# Minibinder mutations against a bacterial AsnC family transcriptional regulator

Target sequence: MYKDLQLKIIERLRHDGRASLREIAQELDTSATTVSKHVERLEEQGILRGFKPILDYSKLGFPITIVTQIKAKGNLIPKIVETLKQDDCLTHVYEITGEFDILAIGKFRDQESMNREIKRLLGHPAIEETNTSVVLSIVKEDAEIRLQ

Starting binder: GRRVVPISPFGSSDNRSFDFLKALAERQAARGGTLALNINPRADRATVTLRFRRGDRVVERSETKSRAEAEREPVRFEIREDPDGDLDIRVLR

Modelled complex:
Amino acid sequence: MYKDLQLKIIERLRHDGRASLREIAQELDTSATTVSKHVERLEEQGILRGFKPILDYSKLGFPITIVTQIKAKGNLIPKIVETLKQDDCLTHVYEITGEFDILAIGKFRDQESMNREIKRLLGHPAIEETNTSVVLSIVKEDAEIRLQ
Amino acid sequence: GRRVVPISPFGSSDNRSFDFLKALAERQAARGGTLALNINPRADRATVTLRFRRGDRVVERSETKSRAEAEREPVRFEIREDPDGDLDIRVLR
């Protein structure tokens, strides 16, 4: 029962992250205090990690998206991860299984900046190879999954 | 129509080739086709691959260039689109 209320609060915030606690309470037929306690608990548990605007990077002048896979030399993945954490071109970085060790997604203004980044990555002493796919169509991005 | 699409695996400030491929990919998706572009550097070389698939038709072309070769001339794909939307792709050397 109370888990249903937490899920409904999450769903409402996913729909509009600017919804006030009072608005949410009215919609869910409960008190603002109750909503506030659930939100606080979600934050303490690390489930609700914060709020960010959703941006159209193409309209901001970054129309090129790539998916790149990176193969590390030996057991040097941690060194690559440290480099990638500081890389402002990348929106997502994952360690993966299979032939490649890391998958990253990047946004770029033009082919030159994209190729400069690929060249920089390949120049990293711990990187053995990269495999870069240029995204020609973004079918879905920033989507939500079903929680039930 | 016919279009020559240069791809520079090591550097270019011109987005025209990517813009063309994006528009082509959108048209092909509406007709059941897919278009993919890969840039795979290894050491001082890079392989650029352009692939088209629609139903049973698959056309894939690749070229590998060193940095020096690519600086002199990018990988150039000649793309011909017939009225039915099928693509033929050739690497110009």
């Amino acid at each position: 029962m109370y888990k249903d209320l937490q899920l409904k609060i999450i769903e409402r915030l996913r729909h509009d992250g600017r919804a006030s606690l009072r608005e949410i309470a009215q919609e869910l037929d409960t008190s603002a205090t109750t909503v506030s306690k659930h939100v606080e608990r979600l934050e303490e548990q690390g489930i609700l990690r914060g709020f960010k605007p959703i941006l159209d990077y193409s309209k901001l002048g970054f129309p090129i998206t790539i998916v790149t896979q990176i193969k590390a030399k030996g057991n040097l993945i941690p060194k690559i991860v440290e480099t990638l954490k500081q890389d402002d071109c990348l929106t997502h970085v994952y360690e993966i299984t299979g032939e490649f060790d890391i998958l990253a997604i990047g946004k770029f203004r033009d082919q030159e900046s994209m190729n400069r980044e690929i060249k920089r990555l390949l120049g990293h002493p711990a990187i053995e190879e990269t495999n870069t796919s240029v995204v020609l169509s973004i079918v879905k991005e920033d989507a939500e999954i079903r929680l039930q | 129509g016919r279009r020559v699409v240069p791809i520079s695996p090591f550097g270019s400030s011109d987005n025209r080739s990517f813009d063309f491929l994006k528009a082509l990919a959108e048209r092909q998706a509406a007709r059941g086709g897919t278009l993919a572009l890969n840039i795979n550097p290894r050491a001082d070389r890079a392989t650029v691959t352009l692939r088209f698939r629609r139903g049973d038709r698959v056309v894939e072309r690749s070229e590998t260039k060193s940095r020096a070769e690519a600086e002199r001339e990018p990988v150039r794909f000649e793309i011909r689109e017939d009225p039915d939307g099928d693509l033929d792709i050739r690497v110009l050397r």

All structures and binding effects described here were computed, not measured.

## The binder's first helix and edge strand

Step 1. With the starting design as the baseline, Pro6Glu + Ser13Ala + Phe18Ile left predicted affinity about level, so the start remained the parent. In the binder's first helix, Ile18 kept phenylalanine's packing on target Ile64 and Gln111 but lost target Met114 and Val134. In the preceding loop, Ala13 settled against target Gln111 while Ser12 lost its contacts. Glu6 made no steady contact.

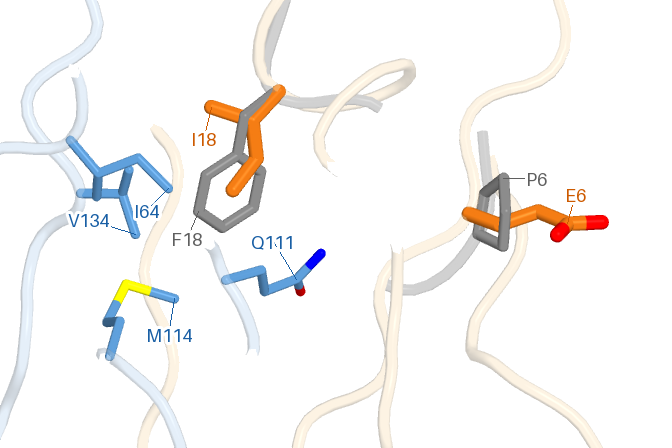
Phe18Ile and Pro6Glu with target Ile64, Gln111, Met114 and Val134, with old side chains gray, new ones orange and target residues blue. The close-ups each come from a single predicted structure, whose polar contacts are dashed; the text counts only contacts that most of the models share.

Step 2. Phe18Ile + Pro41Tyr greatly boosted predicted affinity and became the parent. Position 41 lies on the binder's second strand, which pairs edge to edge with a target strand. Tyr41 kept proline's packing on target Ile118 and Leu122 and added a backbone hydrogen bond with target Thr130. Proline has no amide hydrogen to donate, so replacing it plausibly extended the pairing, although this mutation was not tested alone. Ile18 packed on target Val134.

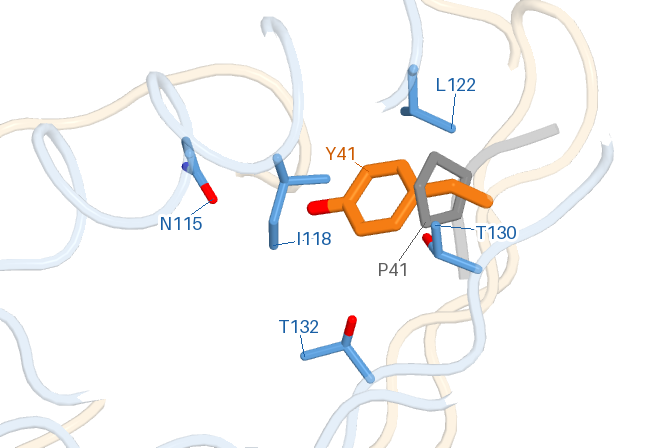
Pro41Tyr with target Asn115, Ile118, Leu122, Thr130 and Thr132.

Step 3. For Pro9Ala + Asn15Arg + Leu35Lys, the prediction was a steep decline from the parent. No reliable bound arrangement emerged. In the parent, loop residue Pro9 only grazed the target, while Asn15 in the first helix hydrogen-bonded to the backbone of target Gln111 and Leu35 on the edge strand packed on target Leu136. Long, charged side chains may have suited neither site.

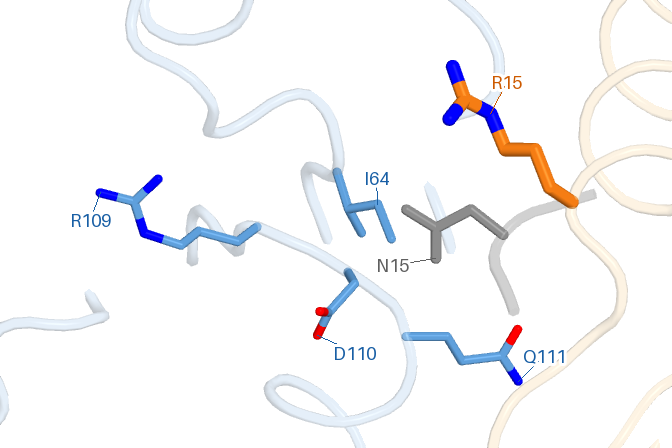
Asn15Arg with target Ile64, Arg109, Asp110 and Gln111.

Step 4. When Ala36Val + Ala43Tyr was modeled, the complex was destabilized. Binder position 36, on the edge strand, still only brushed target Leu136, and position 43, in the following loop, only brushed target Glu128. Binder Arg42 even gained a salt bridge to target Glu128, so the contacts did not explain the decline.

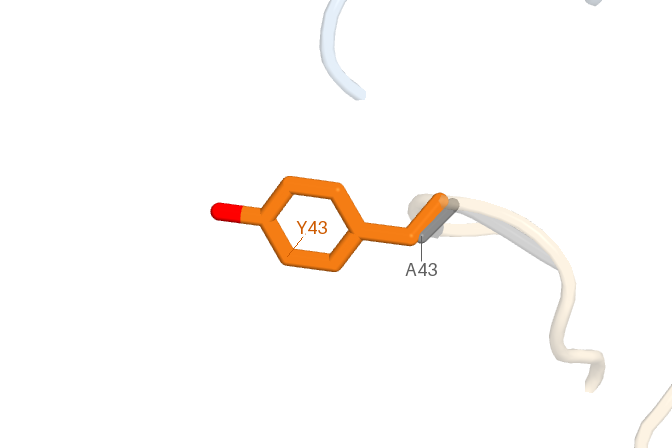
Ala43Tyr, with no target residue close enough to be drawn.

## Around target Leu136 and Gln111

Step 5. Benchmarked against the parent, Leu21Phe + Ala25Phe ranked far lower for predicted binding. Both original side chains packed on target Leu136 from the binder's first helix. Phe25 kept that contact and reached target Ser137, but Phe21 largely lost it. The rings together may have crowded a spot that leucine and alanine had fitted.

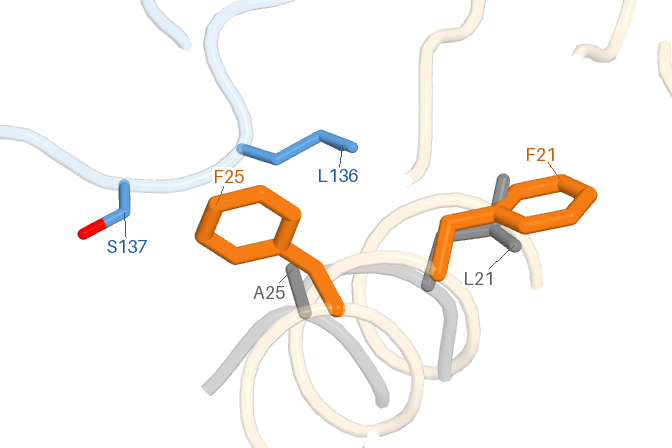
Ala25Phe and Leu21Phe with target Leu136 and Ser137.

Step 6. Relative to the parent, Ser8Ala + Leu21Phe + Leu35Gln sharply lowered predicted affinity. Ala8 preserved the loop's hydrogen bonds to target Gln111 and Asn115, which came from the binder's backbone. Phe21 and Gln35, however, both slipped away from target Leu136. Loss of nonpolar cover over that leucine seemed the likeliest cause.

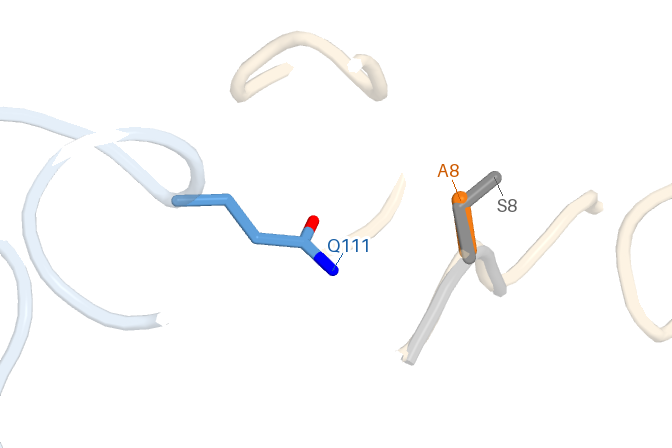
Ser8Ala with target Gln111.

Step 7. Ser12Gly + Leu21Phe spared predicted affinity, and the parent was kept. Gly12 gave up the loop's backbone hydrogen bond with target Glu112, while Phe21 this time packed on target Leu136. Phenylalanine could therefore be tolerated at 21, which shifted suspicion toward its partners in steps 5 and 6, particularly Ala25Phe and Leu35Gln.

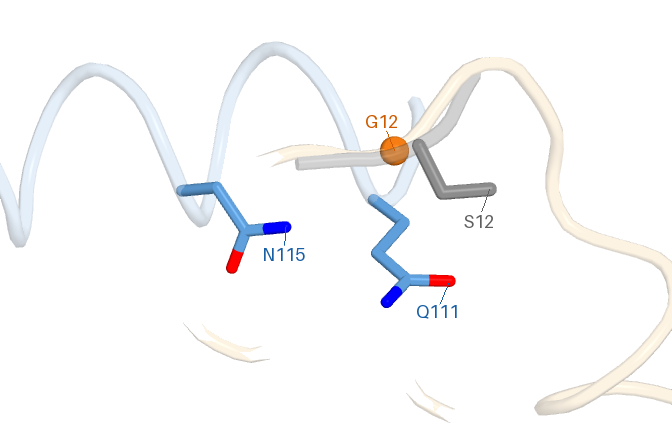
Ser12Gly with target Gln111 and Asn115.

## Polar contacts and the neighboring packing

Step 8. For Asn15Pro + Lys22Leu + Asn38Ser, the computed result was a large drop from the parent. In the helix, Pro15 lost the hydrogen bond to target Gln111, and Leu22 kept the packing on target Leu136 but could not replace lysine's bond to the backbone of target Pro63. On the strand, Ser38 merely rested on target Ser133, where asparagine had bonded to target Asn131, Thr132 and Ser133. Any of these polar losses could have contributed.

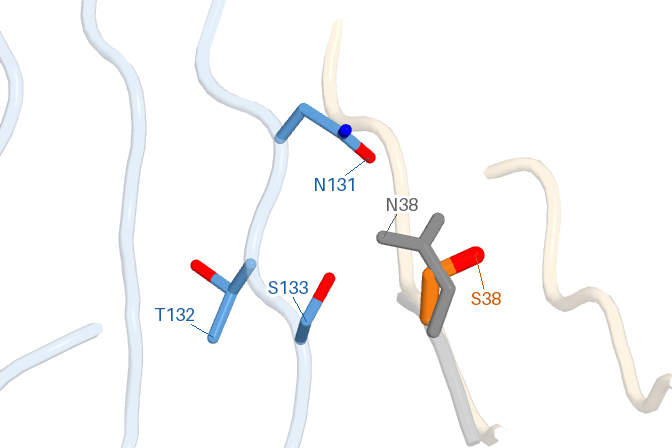
Asn38Ser with target Asn131, Thr132 and Ser133.

Step 9. When Ile18Val + Leu21Arg + Arg42Ala was modeled, the complex was severely destabilized. Its geometry was too uncertain to assign contacts. The mutations shortened the side chain against target Val134, put a charge where leucine had met target Leu136, and removed the edge strand's salt bridge to target Glu129. Their effects could not be separated.

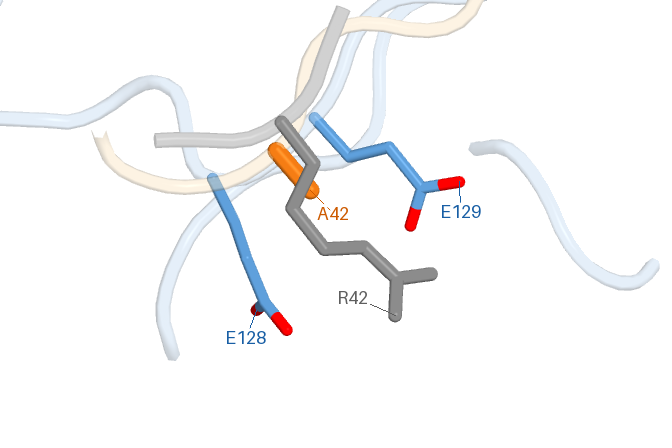
Arg42Ala with target Glu128 and Glu129.

Step 10. Against the parent, Ser13Arg + Asn40Lys ranked lower for predicted binding. Arg13 in the loop formed a salt bridge with target Glu112, and Lys40 on the strand formed one with target Glu129. Asn40's hydrogen bonds to target Glu129 and the Thr130 backbone were lost, as was binder Ser8's bond to target Asn115. Exposed salt bridges compete with water and may not have repaid those losses.

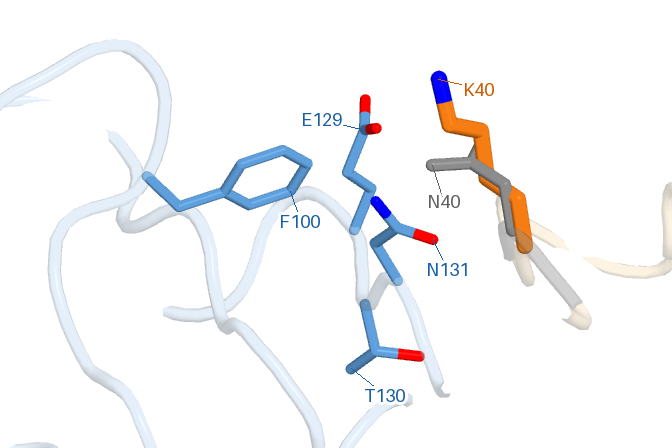
Asn40Lys with target Phe100, Glu129, Thr130 and Asn131.

Step 11. With the parent as the baseline, Ile18Trp + Lys22Met reduced predicted affinity. Trp18 packed on target Gln111, Met114 and Val134 and hydrogen-bonded to target Gln111. Yet Met22 lost the bond to target Pro63 and most of the contact with target Leu136, and binder Asn15 let go of target Asp110 and Gln111. Broader packing in the middle of the helix apparently did not offset the anchors lost on either side.

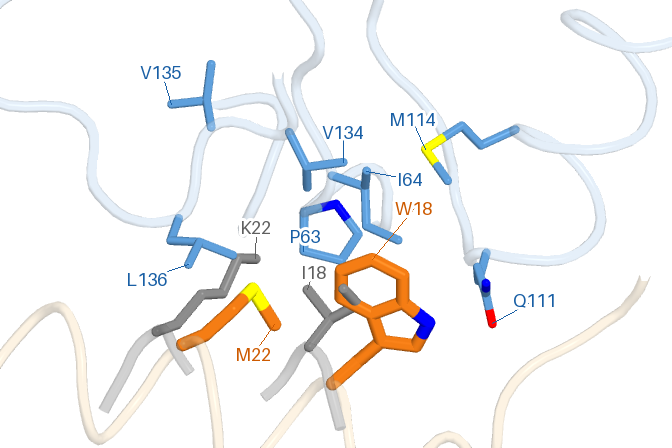
Ile18Trp and Lys22Met with target Pro63, Ile64, Gln111, Met114, Val134 and Leu136.

Step 12. Ser13Ala + Leu35Lys + Leu37Ile badly compromised predicted affinity. The model could not place the binder with confidence. Ser13 had been peripheral, whereas Leu35 had covered target Leu136 and Leu37 had both paired with and packed on target Val134. Isoleucine's different branching may have mattered, but the echo of steps 3 and 6 suggested that position 35 needed to stay nonpolar.

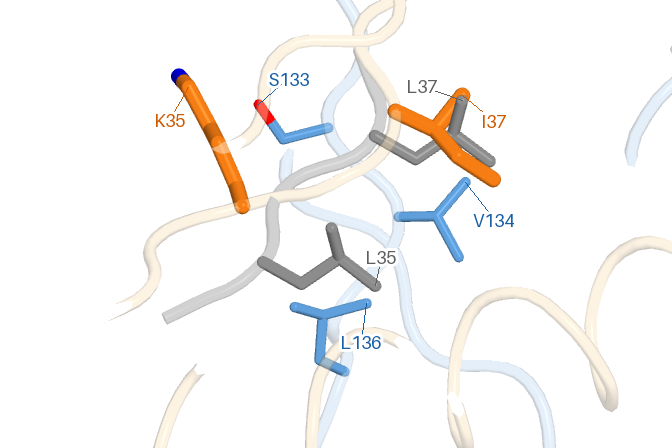
Leu37Ile and Leu35Lys with target Ser133, Val134 and Leu136.

Step 13. The prediction for Lys22Phe + Asn40Gly fell far below the parent. Phe22 packed on target Ile64 and Leu136 but lacked the hydrogen bond to target Pro63, and binder Asn15 and Leu21 lost their contacts. Gly40 dropped the bonds to target Glu129 and Thr130, and its flexibility may also have loosened the strand.

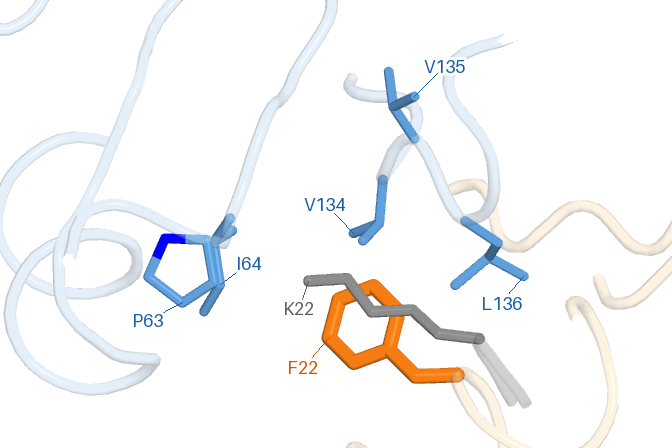
Lys22Phe with target Pro63, Ile64, Val134, Val135 and Leu136.

## The rim of the interface

Step 14. When Pro6Glu + Ala29Arg + Asp86Leu was modeled, the complex was stabilized, and this variant became the parent. None of the original residues had made steady contact. Glu6, on the first strand, now grazed target Gln111, Arg29 in the helix grazed target Ser137 and Val139, and Leu86 on the sixth strand made no steady contact. Meanwhile binder Phe10 gained packing on target Lys119 and Leu122 and a backbone hydrogen bond to that lysine. The benefit may have been indirect, through a better-seated loop.

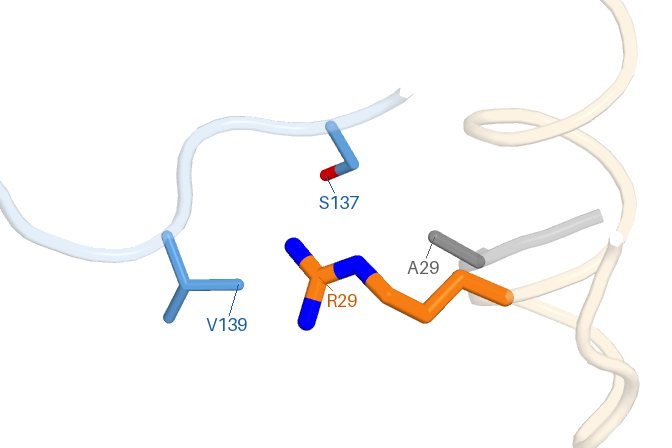
Ala29Arg with target Ser137 and Val139.

Step 15. Benchmarked against the new parent, Tyr41Asn + Ala43Pro ranked higher for predicted binding and replaced it. Asn41 gave up tyrosine's contacts with target Asn115, Leu122 and Thr132, but kept the packing on target Ile118 and the backbone bond with target Thr130. The ring was thus dispensable here, consistent with the backbone explanation in step 2. Pro43 touched the target only lightly and may have stiffened the loop. Binder Ile39 gained packing on target Val134, and Glu6 a backbone bond to target Gln111.

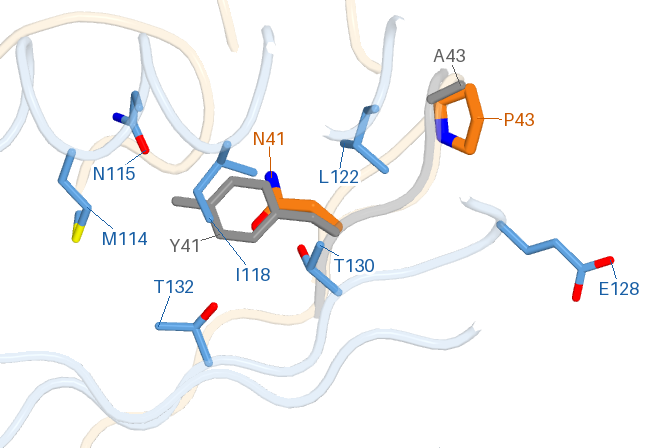
Tyr41Asn and Ala43Pro with target Asn115, Ile118, Leu122, Glu128 and Thr130.

Step 16. Ser13Thr + Ile18Leu held predicted affinity near baseline, and the parent stayed. Leu18 packed on target Ile64 and Gln111 as isoleucine had, suggesting that either shape fitted. Thr13 drew closer to target Gln111, while binder Glu6 lost its bond to that residue.

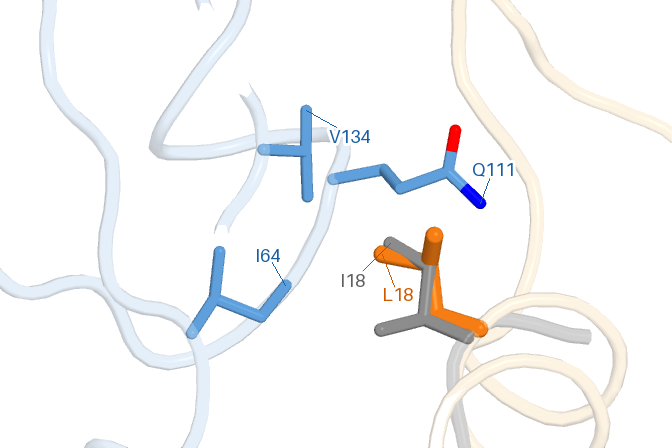
Ile18Leu with target Ile64, Gln111 and Val134.

## What the target wants from a binder

The best design came from step 15 and carried Pro6Glu + Phe18Ile + Ala29Arg + Pro41Asn + Ala43Pro + Asp86Leu. It had a confidently modeled interface and ranked far above the start for predicted binding.

Final binder: GRRVVEISPFGSSDNRSIDFLKALAERQRARGGTLALNINNRPDRATVTLRFRRGDRVVERSETKSRAEAEREPVRFEIREDPDGLLDIRVLR

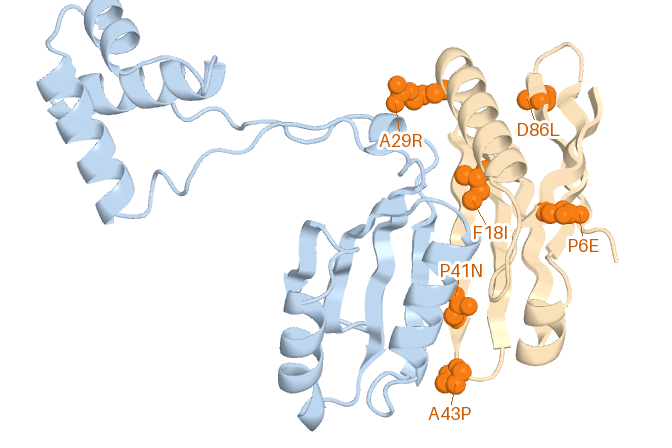
The whole final complex, with the target pale blue, the binder pale orange and side chains that differ from the start as orange spheres.

The predictions favored an edge strand in which binder positions 37, 39 and 41 paired with the backbone of target Val134, Thr132 and Thr130, with asparagine or tyrosine rather than proline at 41. They favored nonpolar cover for the target's exposed hydrophobic residues: Leu21, Ala25, Leu35 and Leu37 around target Leu136, isoleucine or leucine at 18 against target Ile64, and Phe10 against target Leu122.

Around this packing, the preferred designs kept specific polar partners. Binder Asn15 and Lys22 bonded to the target's backbone, Asn38 to target Asn131, and Asn40 and Arg42 to target Glu129. The binder's early loop held target Gln111 and Asn115 mainly through its own backbone.

Most mutations came in groups, so the cautions apply to combinations. The predictions disfavored variants that put polar or charged residues at 35, arginine at 21 or a bulky ring at 25, and those that traded the hydrogen bonds at 15, 22, 38 or 40 for extra packing, flexibility or surface salt bridges.